Researcher: The target is a NIPSNAP domain-containing protein from Actinomycetes, possibly just one domain of it: MYQLRFYTLRTAEALQDYATVHWPRHIPSLRAFGVTTHGIWTDHDADTHRLVALIAYPDGADPGEVTAAYMASPEFAADMRGFDIGNIVDVEEVLLDPAALSPLS

The starting binder is a nanobody, numbered sequentially along its chain: QVQLVETGGGLVQAGGSLRLSCAASGSTDSIRAMGWFRQAPGKEREFVATIRFYRDRTYYADSVKGRFTISRDNGKNMVYLQMHSLKPEDTAIYYCAARGIFGSSRPEYMDYWGQGTQVTVSS

Backbone model:
């Protein structure tokens, strides 16, 4: 099961910091929880302050249990160290099933 | 790290009103949305309403639109469900739920759950 995640940051500086410091930390930590990161992008329109991530949960996993466990972990605390979480003003997401011909299946 | 405690449940006559409250405590700075779900005896848990903290966007199940209102107390991590025109079919355990910065807004995948509060609507 795949998920697109959209993060809106308060400022361009917060977006840059989250994209270049903290999301790179999330990648190996998420993998330890069975979550694969397929890509991290910033919106081409810099005024949106938006980061987009594509992740995948392991087969049969409950995404809520997995993400709750990660957010409760010392890994998450370390990954967020130095970042004011208040700068993440919104998070949108959509769970996705691959279409029959999707290169990611 | 996040605990949710529901209050305000009880017994009410059909056509009556109740207001449910949910208090979030612990690592609440990570919460970006909260909501209400319910489970009647012998049924699966179902979505009732959610509120996203960014601009207080609200979403409702069709079965409660126009009768229930979700709101929150700015800066207090309190969410309310005002229920009007209650019907016997609204009888259920009502659960507060919350979503963090890695959570999902899908009803079945919320990150944090309360223990629930009983609402009973008699005819």
């Amino acid at each position: 099961m795949y998920q697109l995640r959209f993060y809106t940051l308060r400022t361009a500086e917060a977006l840059q910091d989250y994209a270049t410091v903290h999301w790179p930390r999330h990648i190996p930590s998420l993998r330890a929880f069975g979550v694969t990161t397929h890509g991290i992008w910033t919106d081409h329109d810099a005024d949106t302050h938006r980061l987009v991530a594509l992740i995948a949960y392991p087969d049969g996993a409950d995404p809520g249990e997995v993400t709750a466990a990660y957010m409760a972990s010392p890994e998450f605390a370390a990954d967020m160290r130095g970042f004011d979480i208040g700068n993440i003003v919104d998070v949108e997401e959509v769970l996705l099933d691959p279409a029959a011909l999707s290169p990611l299946s | 790290q996040v605990q949710l405690v529901e209050t305000g449940g009880g017994l009410v006559q059909a056509g009556g009103s109740l207001r449910l409250s949910c208090a979030a405590s612990g690592s609440t700075d990570s919460i970006r949305a909260m909501g209400w779900f319910r489970q009647a005896p012998g049924k699966e848990r179902e979505f009732v309403a959610t509120i996203r903290f960014y601009r207080d966007r609200t979403y409702y199940a069709d079965s409660v639109k126009g009768r229930f209102t979700i709101s929150r107390d700015n800066g207090k991590n309190m969410v309310y469900l005002q229920m009007h025109s209650l019907k016997p079919e609204d009888t259920a355990i009502y659960y507060c739920a919350a979503r963090g910065i890695f959570g999902s807004s899908r009803p079945e995948y919320m990150d944090y759950w309360g223990q629930g509060t009983q609402v009973t609507v008699s005819s």

What is the site like?

Modeller: It spans target strands carrying Arg5, Tyr7 and Val89 through Leu95, and helical stretches carrying Trp23, Gly64, Met71, Phe76 and Ile85. The starting binder has no reliable pose. Every structure here is predicted, and every change in binding is computed rather than measured. Each trial is compared with the reference, the best design so far.

Researcher: The first trial changes binder Met110 to Ile, in CDR3. What happens?

Modeller: The substitution is computed to be favorable and becomes the reference. A pose emerges, but Ile110 makes no consistent target contact. Its branched side chain may help indirectly by shaping the loop.

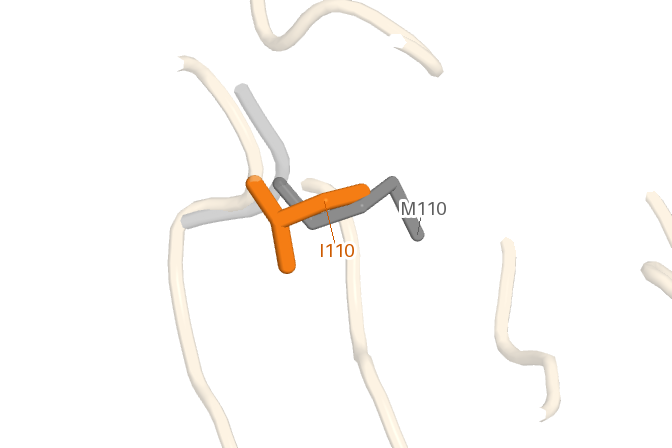
Met110 to Ile, old side chain gray and new orange, with no target residue (blue in other close-ups) near enough to draw. Dashes in these pictures mark polar contacts in a single prediction; only those that persist from model to model count as bonds in the text.

Researcher: What about Ser104 to Tyr with Arg106 to Pro, both in CDR3?

Modeller: Together they are computed to be strongly unfavorable, leaving no reliable pose. Ser104 grazes target Glu93 in the reference, and Arg106 forms a salt bridge with target Asp62. Proline removes that charge and restricts the backbone, while tyrosine may be too bulky.

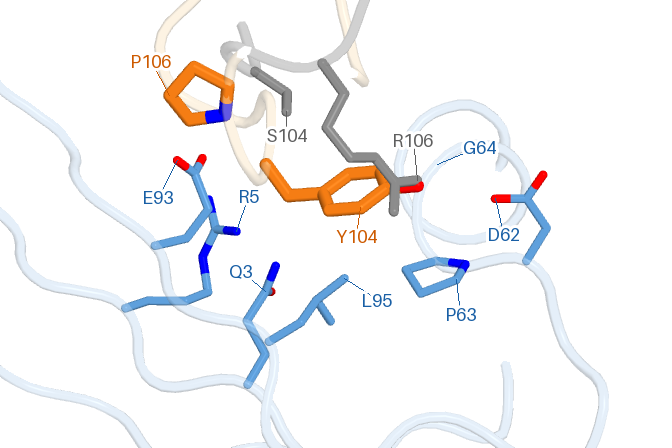
Ser104 to Tyr and Arg106 to Pro, with target Asp62, Glu93 and Leu95.

Researcher: And Ser104 to Asp with Tyr109 to Asn, also in CDR3?

Modeller: This pair is computed to be highly unfavorable, with no convincing pose. Tyr109 lies against target Gly64 and hydrogen-bonds to Asp62 and the Glu65 backbone. Asparagine probably lacks that reach, and Asp104 could repel target Glu93.

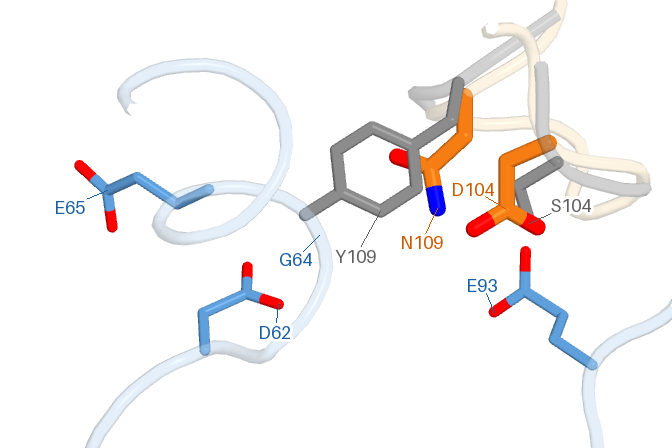
Ser104 to Asp and Tyr109 to Asn on the earlier pose, with target Asp62, Gly64, Glu65 and Glu93.

Researcher: How do Glu108 to Asp and Asp111 to Asn fare in CDR3?

Modeller: They are computed to be strongly favorable, giving a new reference. Glu108 sat near the like charge of target Asp62, whereas Asp108 makes a backbone-to-backbone hydrogen bond with Gly64. Asp111 had no consistent contact, but neutral Asn111, which can donate hydrogen bonds, engages target Thr67 and the Gly64 backbone and rests against Met71.

The pose also shifts. Binder Arg32 gains a bond to the target Ile85 backbone, and binder Ile101 gains backbone bonds to Arg5 and Tyr7, while some packing on target Thr8, Ile85 and Val89 goes. Neither substitution can take sole credit.

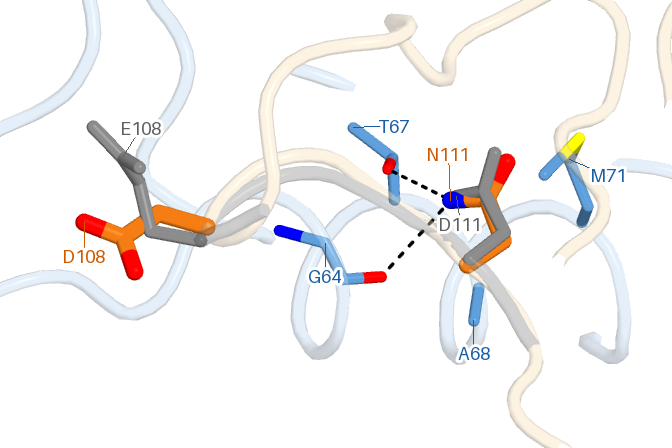
Glu108 to Asp and Asp111 to Asn on the new pose, with target Gly64, Thr67 and Met71.

Researcher: What does Ser104 to Lys with Asp108 to Trp do?

Modeller: The result is computed to be very unfavorable, and the pose becomes uncertain. Reference Ser104 now nestles against target Glu93 and hydrogen-bonds to it, while Asp108 holds Gly64. Lysine complements the glutamate's charge, but either larger side chain may crowd the loop.

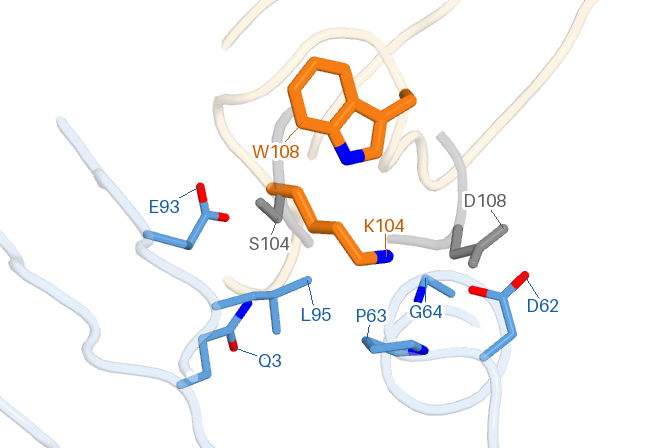
Ser104 to Lys and Asp108 to Trp, with target Asp62, Gly64 and Glu93.

Researcher: And Tyr109 to Phe alone?

Modeller: It is computed to be about neutral, so the reference stays. The ring still lies against target Tyr57, Pro63 and Leu95 and adds Met1 and Gln3, while binder Ser105 loses a hydrogen bond to Glu93. The hydroxyl seems dispensable in this pose.

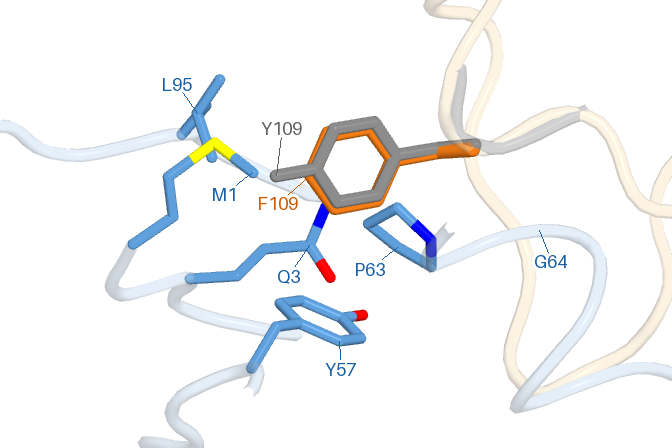
Tyr109 to Phe, with target Met1, Gln3, Tyr57, Pro63 and Leu95.

Researcher: What about Arg32 to Lys in CDR1, with Ile110 to Pro?

Modeller: That combination is computed to be unfavorable. Lysine keeps arginine's bonds to the target Ile85 and Ile88 backbones, and position 110 still only brushes Gly64. Elsewhere, binder Asp108 loses its Gly64 bond, binder Arg99 nears the positive target Arg5, and packing is rearranged. Proline may distort CDR3, though its effect is not isolated.

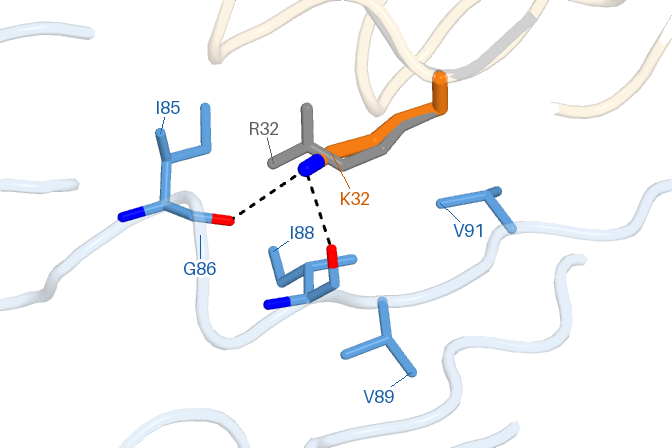
Arg32 to Lys, with target Ile85, Ile88 and Val89.

Researcher: Next, Ser30 to Phe in CDR1 with Gly100 to Pro in CDR3?

Modeller: These are computed to be strongly unfavorable. Both original residues make only glancing contacts, whereas Phe30 packs against target Phe76 and Ile85, and Pro100 against Met71. Yet binder Asp108 loses its Gly64 bond, Ser104 its packing on Glu93, and Tyr109 its contact with Tyr57. A bulky ring or a stiffened backbone may displace the loop.

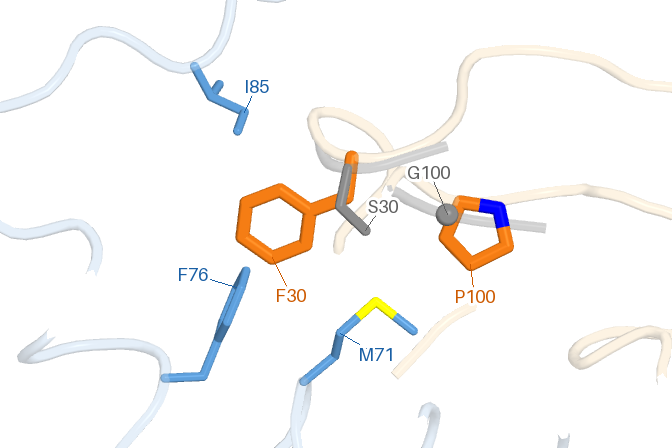
Ser30 to Phe and Gly100 to Pro, with target Met71, Phe76 and Ile85.

Researcher: How about Ser105 to Thr and Tyr109 to Ile, within CDR3?

Modeller: The pair is computed to be unfavorable. Threonine keeps serine's hydrogen bonds to target Glu93, and isoleucine touches Tyr57, Pro63 and Leu95 as tyrosine does. Binder Asp108 again loses its Gly64 bond, so the two branched side chains may fit the loop less well.

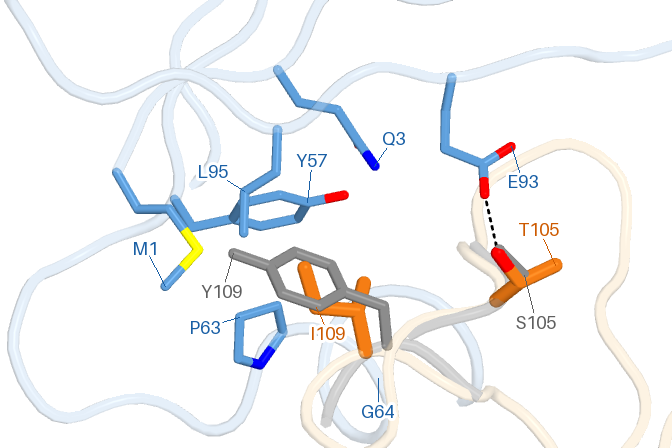
Ser105 to Thr and Tyr109 to Ile, with target Tyr57, Pro63, Glu93 and Leu95.

Researcher: And Asp29 to Ser with Ser30 to Ile, in CDR1?

Modeller: This trial is computed to be favorable, and both substitutions enter the reference. Position 29 skims target Ile85 before and after. Ile30 packs against target Met71, Phe76 and Ile85, a hydrophobic patch serine hardly reaches, which plausibly helps, although it is not tested alone. Binder Tyr112 also meets Ala68, while Ser105 loses a Glu93 bond.

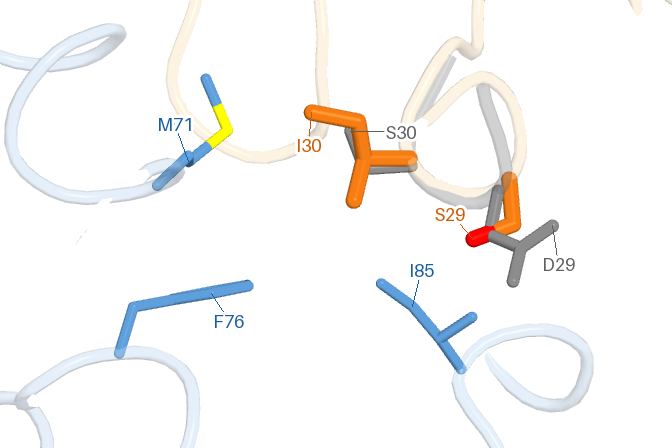
Asp29 to Ser and Ser30 to Ile, with target Met71, Phe76 and Ile85.

Researcher: What comes of Arg32 to Tyr with Gly103 to Arg in CDR3?

Modeller: They are computed to be highly unfavorable, with no dependable pose. Tyrosine probably cannot reproduce Arg32's bonds to the target Ile85 and Ile88 backbones. Gly103 bonds through its backbone to target Arg5, where another arginine could bring crowding and repulsion.

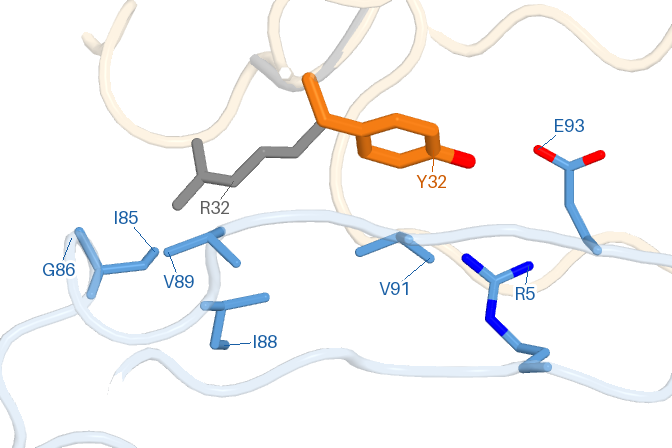
Arg32 to Tyr on the earlier pose, with target Ile85, Ile88 and Val89.

Researcher: And Phe102 to Gln, in CDR3, with Tyr109 to Ser?

Modeller: The change is computed to be strongly unfavorable, and no clear pose remains. Phe102 fills a largely hydrophobic pocket of target Trp23, His26, Leu30, Thr67, Tyr70, Met71 and Phe76, while Tyr109 covers Tyr57, Pro63 and Leu95. Polar replacements likely serve both surfaces poorly.

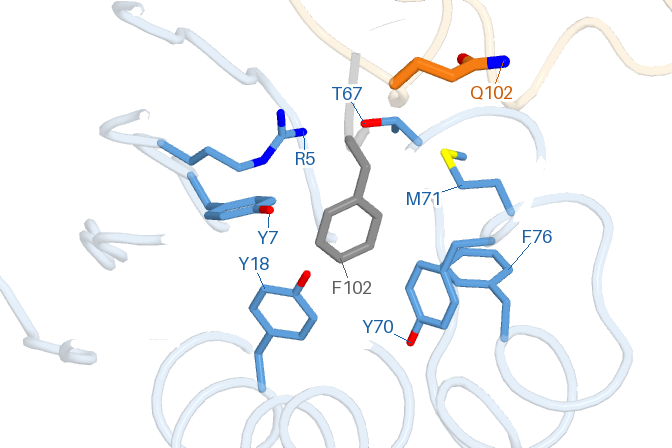
Phe102 to Gln, with target Thr67, Tyr70, Met71 and Phe76.

Researcher: What about Ile101 to Pro, in CDR3, with Tyr109 to Phe?

Modeller: It is computed to be unfavorable. Proline keeps the backbone bonds to target Arg5 and Tyr7 but loses isoleucine's packing on Phe76, Ile88 and Val91. Binder Ile30 also leaves Phe76, and Tyr112 leaves Ala68. Phe109 keeps tyrosine's contacts and was neutral alone, so proline is the likelier cause.

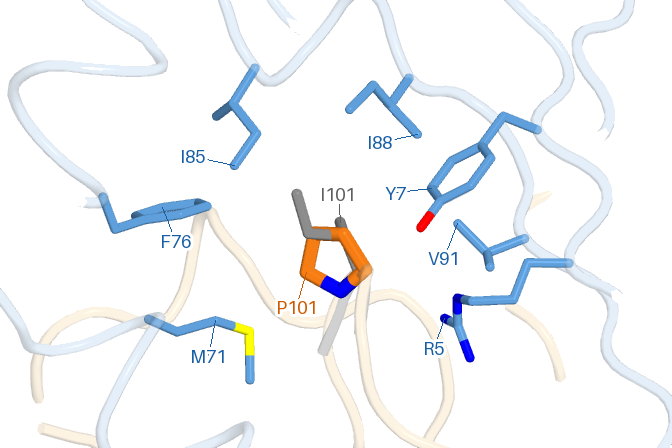
Ile101 to Pro, with target Arg5, Tyr7, Phe76, Ile88 and Val91.

Researcher: And Arg99 to Ala, in CDR3, with Tyr109 to Phe?

Modeller: This pairing is computed to be favorable and becomes the reference. Alanine gives up Arg99's salt bridge with target Glu93 and its bond to the Val91 backbone, but binder Arg106 now pairs with Glu93. Phe109 again adds target Met1 and Gln3. Its earlier neutrality points toward Ala99, which perhaps makes room for Arg106.

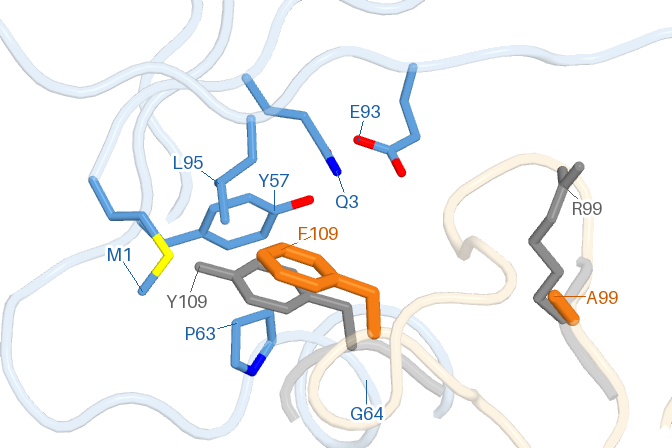
Arg99 to Ala and Tyr109 to Phe, with target Tyr57, Pro63, Glu93 and Leu95.

Researcher: How does Ser104 to Phe with Asn111 to Ser do?

Modeller: It is computed to be very unfavorable, without a reliable pose. Phenylalanine cannot make Ser104's side-chain hydrogen bond to target Glu93, and serine may be too short to match Asn111's contacts with Gly64, Thr67 and Met71.

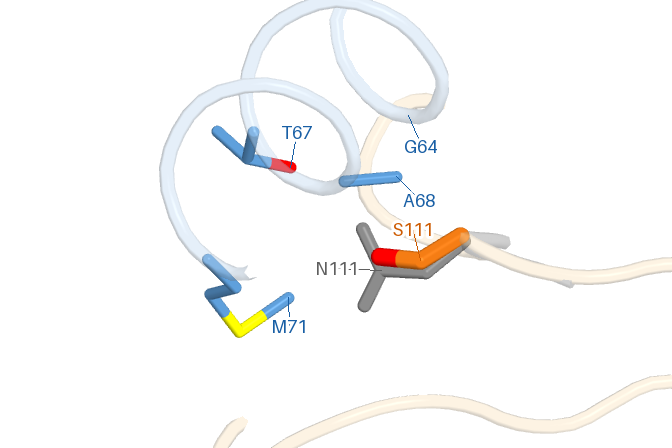
Asn111 to Ser on the earlier pose, with target Gly64, Thr67 and Met71.

Researcher: And Asp108 to Gln alone?

Modeller: The substitution is computed to be favorable and is carried into the reference. The backbone bond to target Gly64 persists, and binder Arg106 loses its packing on Glu93. These contacts do not explain the gain, though shedding a negative charge near an acidic stretch of target might.

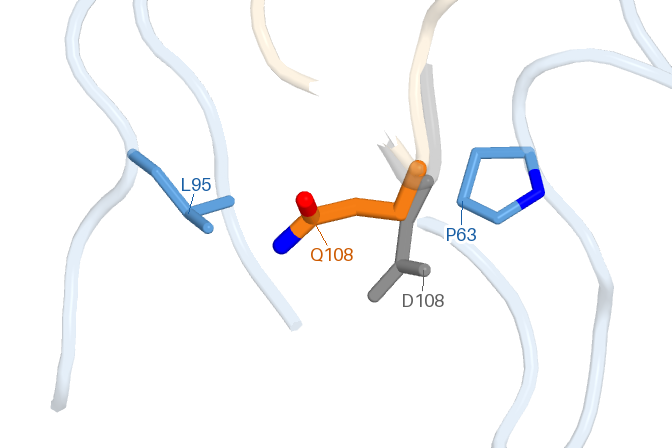
Asp108 to Gln, with target Pro63 and Leu95.

Researcher: What about Phe102 to Asp with Gln108 to Asn?

Modeller: Those are computed to be strongly unfavorable, leaving the pose unresolved. Asparagine could in principle keep the backbone bond to target Gly64. Aspartate, however, would put a charge in Phe102's hydrophobic pocket, making it the more plausible cause.

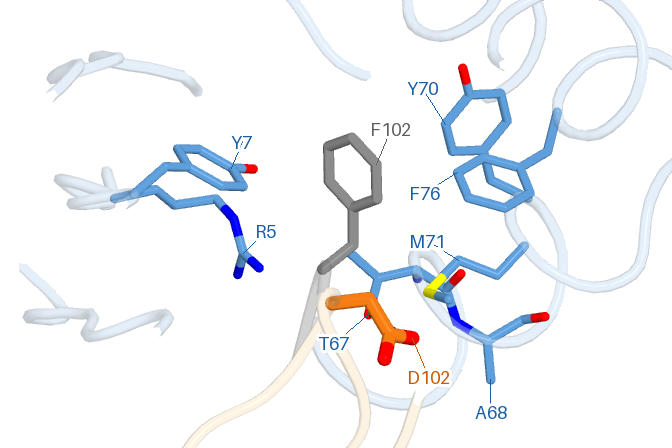
Phe102 to Asp, with target Thr67, Tyr70, Met71 and Phe76.

Researcher: Which design is best overall?

Modeller: The reference that gained Gln108. It has a confident predicted interface and is computed to be far more favorable than the start. It carries Ser29, Ile30, Ala99, Gln108, Phe109, Ile110 and Asn111: QVQLVETGGGLVQAGGSLRLSCAASGSTSIIRAMGWFRQAPGKEREFVATIRFYRDRTYYADSVKGRFTISRDNGKNMVYLQMHSLKPEDTAIYYCAAAGIFGSSRPQFINYWGQGTQVTVSS

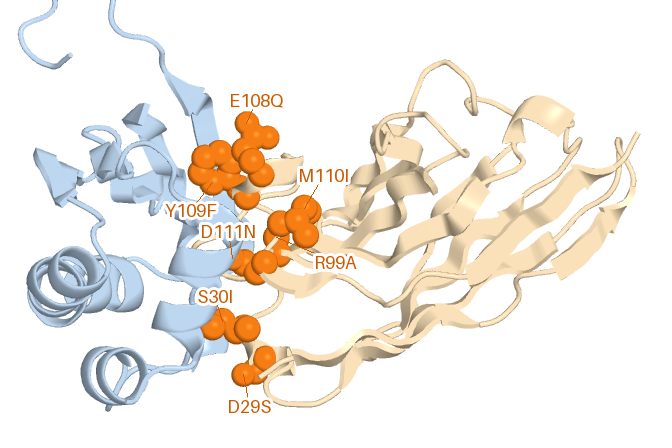
The final complex, target pale blue and binder pale orange, with side chains that differ from the start as orange spheres.

Researcher: So what does this target want from a binder?

Modeller: The predictions favor hydrophobic anchors: Phe102 in the pocket by target Trp23 and Tyr70, Ile101 against Phe76, Ile88 and Val91, Ile30 over Met71 and Ile85, and an aromatic ring at 109 beside Pro63 and Leu95.

Polar contacts surround them. The backbone of binder Ile101 and Gly103 holds target Arg5, small Ser104 and positive Arg106 engage Glu93, and neutral Gln108 and Asn111 meet Gly64. Binder Arg32 reaches the target backbone at Ile85 and Ile88. In CDR2, which no trial varies, Arg52 pairs with target Asp90 and Glu92, and Tyr54 rests on Val89.

The predictions disfavor polar residues at 102 or 109, bulk or charge at 104, and prolines at the CDR3 positions tried. Most of those warnings come from paired substitutions, so the blame on any one position remains an inference.